Substitutions in a nanobody against Mycoplasmatota thioredoxin

Target thioredoxin: MLKELNKEQVLQEIQTGKPKLLVFYAQWCGPCRMYKSSLEEIASKDGLDVLRVDIDAHKEFAGEAGVQSIPFSQVYNNGKLVKQFTGFKPYEVLKQDVQEILK

Starting nanobody (VHH): QWQLVESGGGLVQAGGSLRLSCTASGFTSDIEMFGWYRQTAGNEREWVAWILIDGSADYADSVKGRFTISRDNAKNTVYLQMNSLKPEDTAVYYCAAWALNYDYFQVSFYWGQGTPVTVSS

The predicted pose of the binder on its target:
């Protein structure tokens, strides 16, 4: 399921060591709205924990994370950032890009 | 090829007013959001205001009631009307924009070059 979080909640989720997909977005962002469907699908079909951060509500955190394009995705495993990318991905592409952490 | 060009900065006495402008050119799509940021020496840039394409706007608490952001979508231009200026408003003011990039699958953030504003006491 998709969780709407602030910085402290994101850090707590990452500290569990479980696979996480962290996504920075904005409500006015068209590609971000398209991406939400893919995120819902990978959360429901593959059980991936998806964490979402609204950059307008969390400007300092977005700045610290270096967000320059949205949607912006960071993949965490074992408490560490292992991959990041920008832009919308359809579900099938997203799944391939994160397949190694789904096992 | 894209540009964000600010103008309207300068020297002004406390209590005075300035109007900043920023014109976007060379973008292939509409600007989703224009923003104004400001920076004093030795500090990070701080957000001042933003305005969406539909005219919805928001402001930092330090400028609410004194500054007004507006945009002219036909001219691809954003304005910042700064009234009741204080010495602490002295900074370099940067225009910023979030725009769809060429592949239309993301929105990217762009900075202008900055226009200095000095408010004397």
């Amino acid at each position: 399921m998709l969780k709407e979080l602030n910085k402290e909640q994101v850090l707590q989720e990452i500290q569990t060591g479980k696979p996480k997909l962290l996504v920075f977005y904005a409500q006015w962002c068209g590609p971000c709205r398209m991406y939400k469907s893919s995120l819902e699908e990978i959360a429901s079909k593959d059980g991936l924990d998806v964490l979402r951060v609204d950059i307008d509500a969390h400007k300092e955190f977005a700045g610290e994370a270096g967000v320059q394009s949205i949607p912006f995705s960071q993949v965490y495993n074992n408490g560490k950032l292992v991959k990041q990318f920008t832009g919308f991905k359809p579900y099938e592409v997203l799944k391939q890009d994160v397949q190694e952490i789904l096992k | 090829q894209w540009q964000l060009v600010e103008s309207g900065g300068g020297l002004v006495q406390a209590g005075g007013s300035l109007r900043l402008s920023c014109t976007a050119s060379g973008f292939t799509s509409d600007i989703e959001m224009f923003g104004w940021y400001r920076q004093t020496a030795g500090n990070e840039r701080e957000w001042v205001a933003w305005i969406l394409i539909d005219g919805s706007a928001d402001y930092a608490d330090s400028v609410k009631g004194r500054f007004t952001i507006s945009r002219d979508n036909a001219k691809n231009t954003v304005y910042l009307q700064m009234n009741s200026l204080k010495p602490e408003d002295t900074a370099v003011y940067y225009c910023a924009a979030w725009a769809l990039n060429y592949d239309y699958f993301q929105v990217s953030f762009y900075w202008g070059q900055g226009t200095p504003v000095t408010v004397s006491s």

The site on the target consisted mostly of loop residues (W28, C29, I55, D56, V67 to P71, G87 and F88), together with helical P31 and K59 and strand residue T86. In the starting model, all three binder CDRs met target W28, and CDR3 made backbone hydrogen bonds with target Q68, I70 and F88. Numbering is sequential along each chain and follows no antibody scheme.

No affinities were measured; every structure and outcome here is a prediction. Each variant was made from the parent sequence, meaning the best design up to that point.

Variant 1. M33K, in CDR1, had a large positive predicted effect. Methionine had rested against target W28, and lysine kept that contact while adding a salt bridge to target D56. Its long aliphatic stem and charged tip probably suited a spot with an aromatic ring and a carboxylate close together. K33 was carried forward.

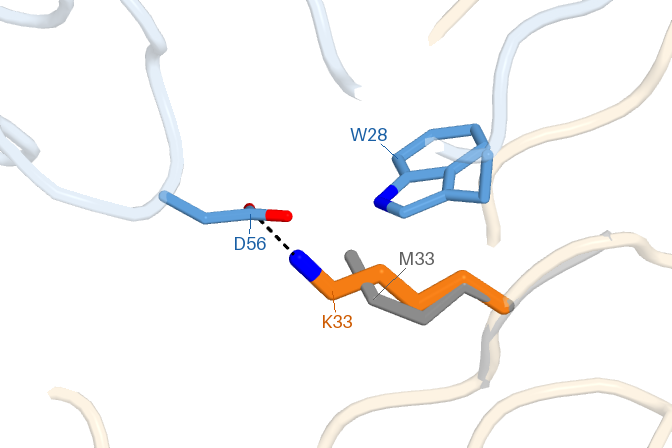
M33K beside target W28 and D56, with the old side chain gray, the new one orange and target residues blue. The close-ups each come from a single predicted structure, whose polar contacts are dashed; some don't hold up in repeat predictions, and the text doesn't count them.

Variant 2. With S108R and F109R in CDR3, computed binding went up. Position 108 exchanged a hydrogen bond to target S69 for packing against it. R109 kept the backbone pairing with target Q68 and added hydrogen bonds to Q68 and the V67 backbone, so arginine may have suited this polar edge better than phenylalanine. Binder D58 also gained a salt bridge to target K59. Neither substitution was isolated, and both entered the parent sequence.

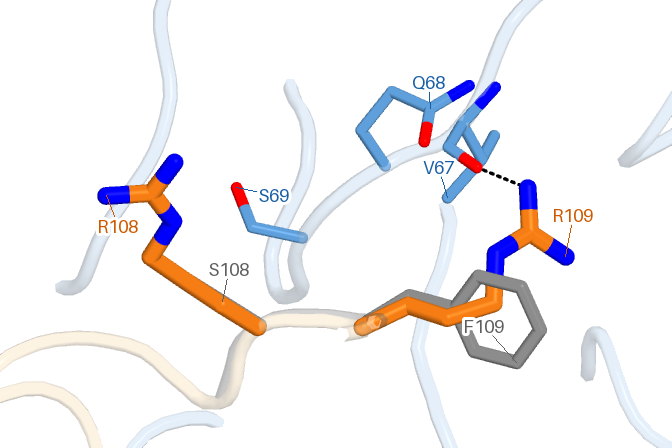
S108R and F109R with target V67, Q68 and S69.

Variant 3. The CDR3 pair W98L and F105Q ranked far lower and was dropped. Binder W98 had spanned target W28, I55, Q68, S69 and I70, whereas leucine reached only W28. Q105 retained the backbone hydrogen bond to target F88 but lost the packing against it, and binder V107 came away from target P31. Lost aromatic coverage was a likely cause.

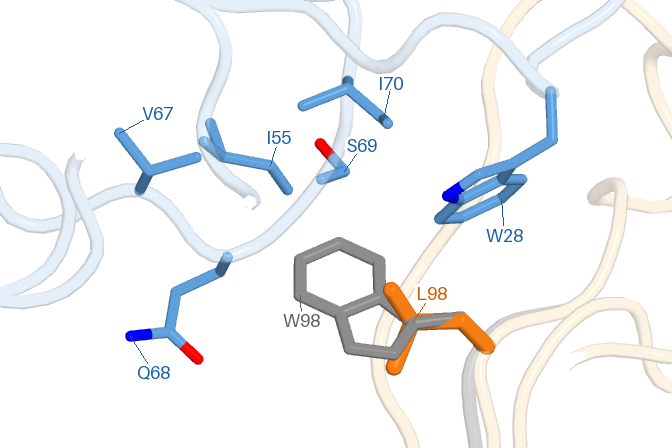
W98L with target W28, I55 and V67 to I70.

Variant 4. Q106F with R108E gave a poorer predicted binder, leaving the parent sequence unchanged. Phenylalanine replaced hydrogen bonds to target S69 and T86 with packing on those residues and G87. E108 still lay against target S69 but reversed the charge, and the bridge from binder D58 to target K59 disappeared. Either substitution could have been responsible.

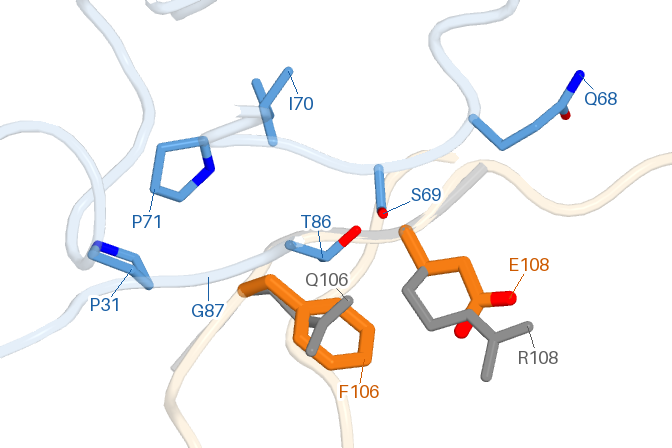
Q106F and R108E near target Q68, S69, T86 and G87.

Variant 5. W50Y in CDR2, combined with Q106Y in CDR3, ranked higher. Y50 touched target D56 and K59, as tryptophan had. Y106 lay against target S69 and T86 in place of glutamine's hydrogen bonds, suggesting that those bonds were dispensable. Binder D58 lost its salt bridge and binder V107 its contact with target C29, so the contacts did not readily explain the gain. Both tyrosines were kept.

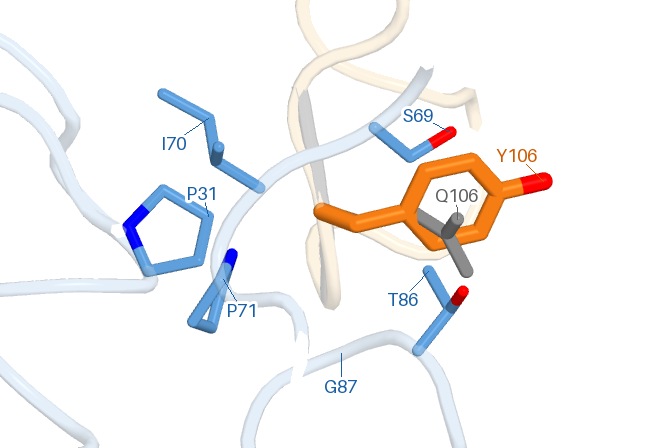
Q106Y near target S69, T86 and G87.

Variant 6. Computed binding went down sharply with L52Y in CDR2 and V107L in CDR3, and neither was retained. Both positions kept their contacts, Y52 adding a hydrogen bond and packing with target D56, and L107 reaching target C29. Binder D58 regained its bridge, while binder Y50 lost contact with target D56. The larger side chains may have crowded the area around target W28, though the contacts alone did not show this.

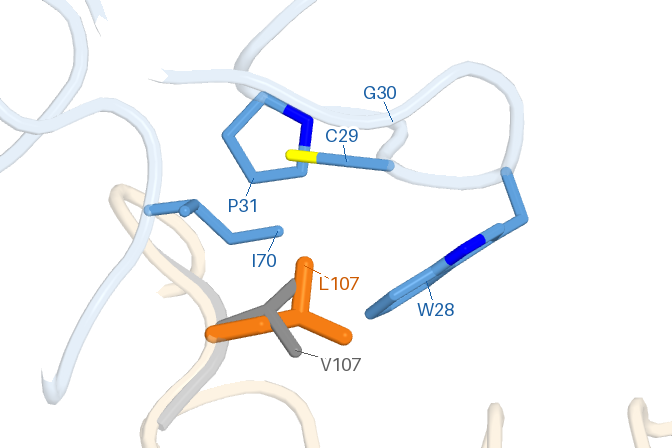
V107L with target W28 to P31 and I70.

Variant 7. Y106W alone was predicted to bind more weakly. Tryptophan covered target S69 and T86, like tyrosine, and extended to G87. The extra contact brought no benefit, perhaps because the larger ring fitted this surface less comfortably. Y106 stayed.

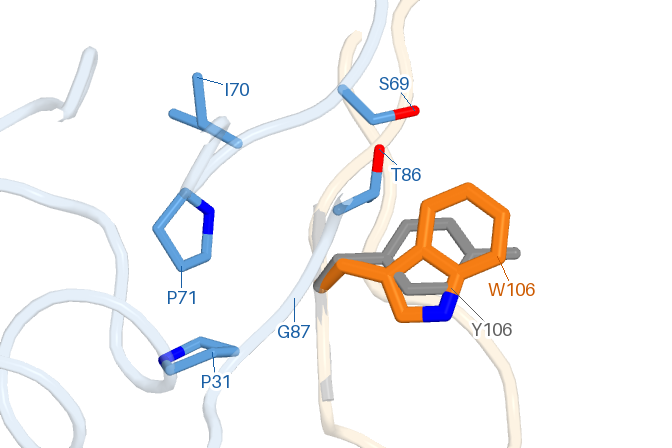
Y106W near target S69, T86 and G87.

Variant 8. D58E, in CDR2, left the ranking about unchanged and was not adopted. Aspartate had only grazed target K59, while the longer glutamate formed a salt bridge with it. The cost of desolvating and ordering flexible charged side chains may have cancelled the attraction.

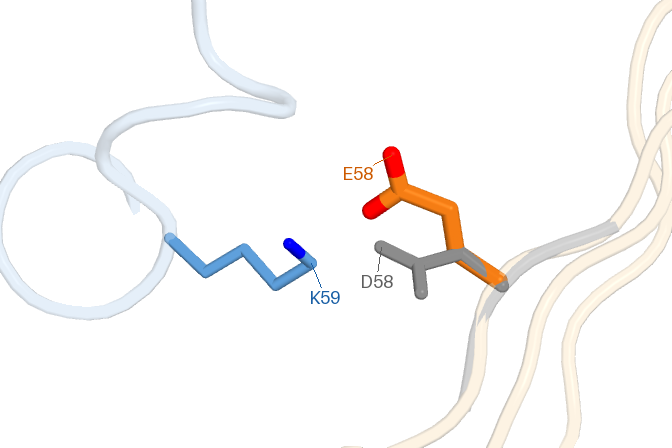
D58E beside target K59.

Variant 9. For L100V and R108N, both in CDR3, the predicted effect was negative. The shorter valine nearly lost leucine's contact with target P31. N108 hydrogen-bonded to target S69, which R108 only brushed in this parent sequence, but binder W98 lost its own contact with that serine. Added packing of binder V107 against target C29 and I70 apparently did not compensate, and the pair was discarded.

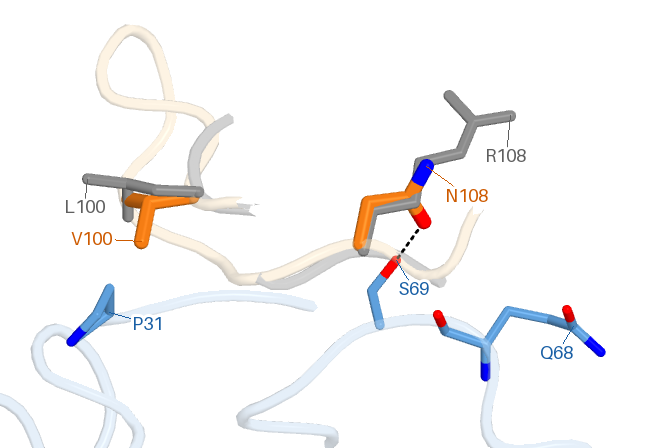
L100V and R108N with target P31, Q68 and S69.

Variant 10. F105G plus Y106L ranked about level with the parent sequence, which was retained. Glycine gave up the packing on target F88 but preserved the backbone hydrogen bond. L106 touched target S69 and G87 instead of S69 and T86, and binder V107 reached target C29. Neither aromatic ring seemed essential, although opposing effects could have cancelled.

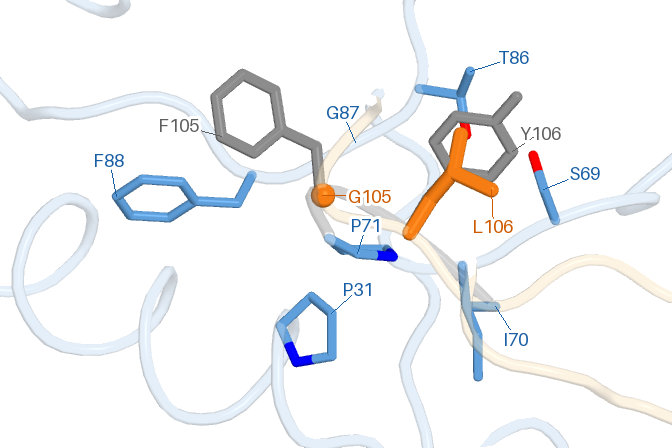
F105G and Y106L near target S69, T86, G87 and F88.

Variant 11. E32N in CDR1 and R108Y in CDR3 made a much poorer predicted binder, which was set aside. N32 still met target W28, Y108 sat more closely against target Q68 and S69 than arginine had, and binder D58 bridged to target K59. These contacts did not account for the drop. Each substitution removed a charge, so longer-range electrostatics may have mattered.

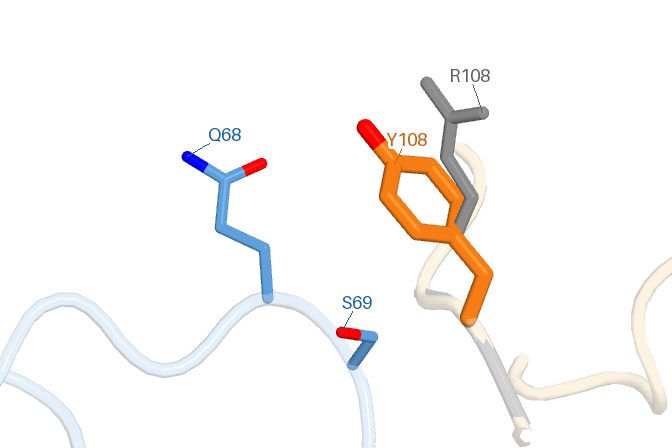
R108Y beside target Q68 and S69.

Variant 12. When Y50W was paired with F105G, computed binding went down, and neither was kept. Unlike tyrosine, W50 missed target D56 and scarcely reached K59. G105 again held target F88 only through the backbone. Binder Y106 gained contact with target G87, while binder W98 lost target S69. Since G105 had been tolerated in variant 10, tryptophan was the likelier cause, though it was not tested alone.

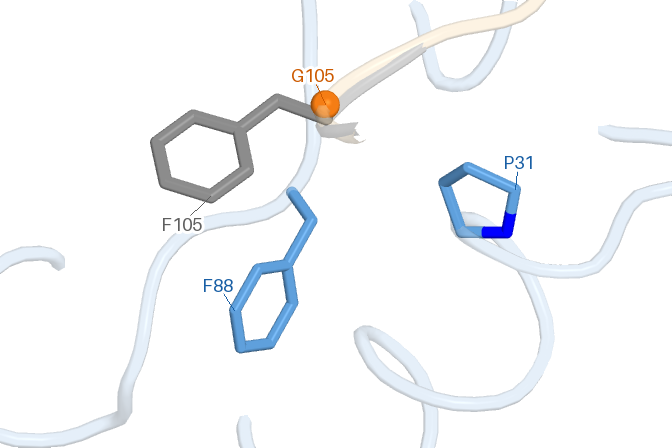
F105G with target P31 and F88.

Variant 13. Y50N had an essentially neutral predicted effect, and Y50 remained. Asparagine gave up most of tyrosine's packing against target D56 and K59, while binder D58 recovered its bridge to that lysine. Either the packing contributed little or the bridge made up for it.

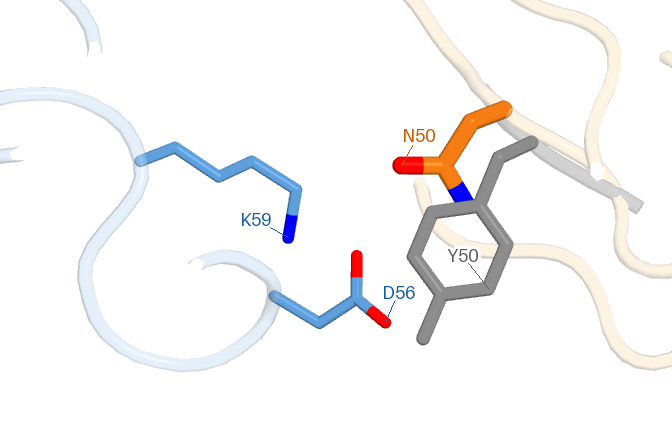
Y50N beside target D56 and K59.

Variant 14. The combination of Y50W and R108L was predicted to bind far more weakly and was rejected. W50 held target K59 but lost D56, and L108 settled against target S69, which arginine had hardly touched. These modest shifts did not explain so large a fall. Excess bulk at binder position 50 and loss of charge at 108 were both possible causes.

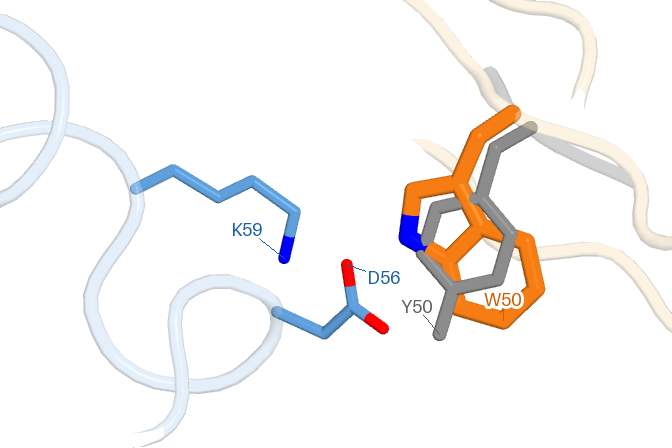
Y50W beside target D56 and K59.

Variant 15. L52M together with L100V ranked far lower and was not carried forward. Methionine preserved the contact with target W28, while valine again drew back from P31. Binder W98 lost target S69, binder R108 hydrogen-bonded to that serine, and binder V107 gained target C29. The resemblance to variant 9 suggested a cost for shortening L100, but a contribution from M52 could not be excluded.

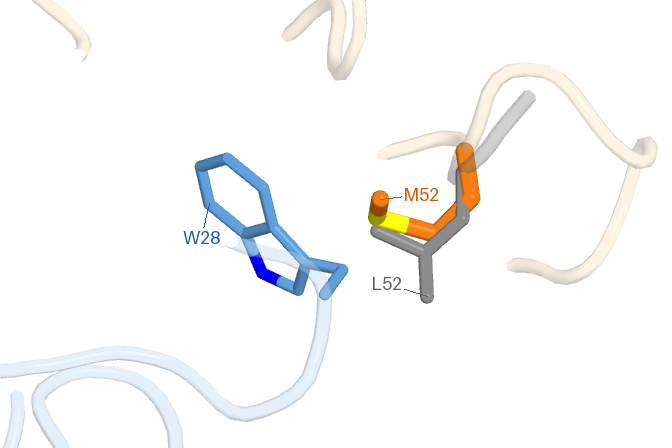
L52M beside target W28.

Variant 16. With W98Q alone, computed binding went down. Glutamine touched target W28 but lost I55, Q68, S69 and I70. New packing by binder V107 and a restored salt bridge from binder D58 did not offset this. The broad indole ring probably served to span the target's loops, and W98 was retained.

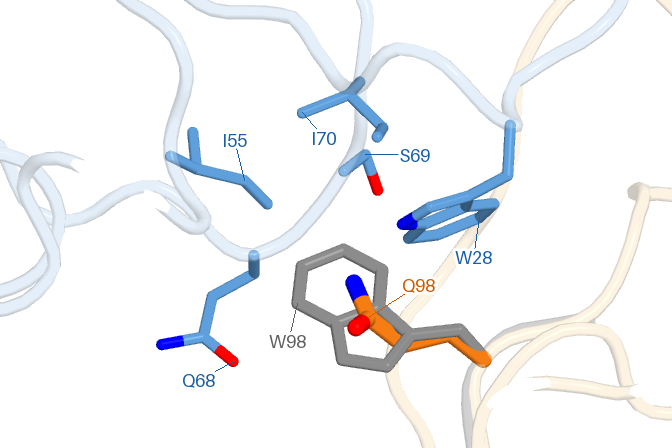
W98Q with target W28, I55 and V67 to I70.

The best design overall was variant 5, carrying M33K, W50Y, Q106Y, S108R and F109R. It ranked far higher than the starting nanobody, and its interface was predicted with confidence.

Final nanobody: QWQLVESGGGLVQAGGSLRLSCTASGFTSDIEKFGWYRQTAGNEREWVAYILIDGSADYADSVKGRFTISRDNAKNTVYLQMNSLKPEDTAVYYCAAWALNYDYFYVRRYWGQGTPVTVSS

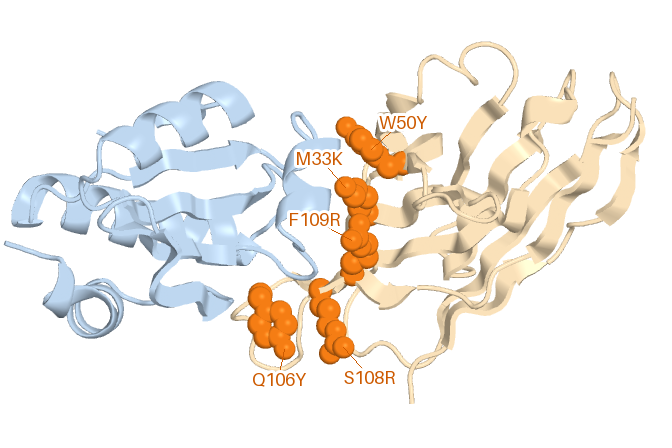
The final complex, with the target pale blue, the binder pale orange and side chains that differ from the start as orange spheres.

Overall, the predictions favored a binder that surrounded target W28 and paired its CDR3 backbone, at positions 105, 107 and 109, with target F88, I70 and Q68. The clearest side-chain preferences were lysine at binder position 33, to reach target D56, and tryptophan at 98, to span the loops. Paired substitutions gave less direct support for arginine at 108 and 109 near target V67 to S69, leucine at 100 against target P31, and keeping binder E32, L52 and V107 around target W28.

Binder position 106 favored tyrosine over tryptophan, position 50 accepted tyrosine or asparagine, and position 58 took either acidic residue. The predictions argued against shrinking W98 and, less certainly, against shortening L100, removing the positive charge at 108, placing tryptophan at 50, or enlarging 52 and 107 together. Extra contacts, including a salt bridge to target K59, were not enough in themselves to raise computed binding.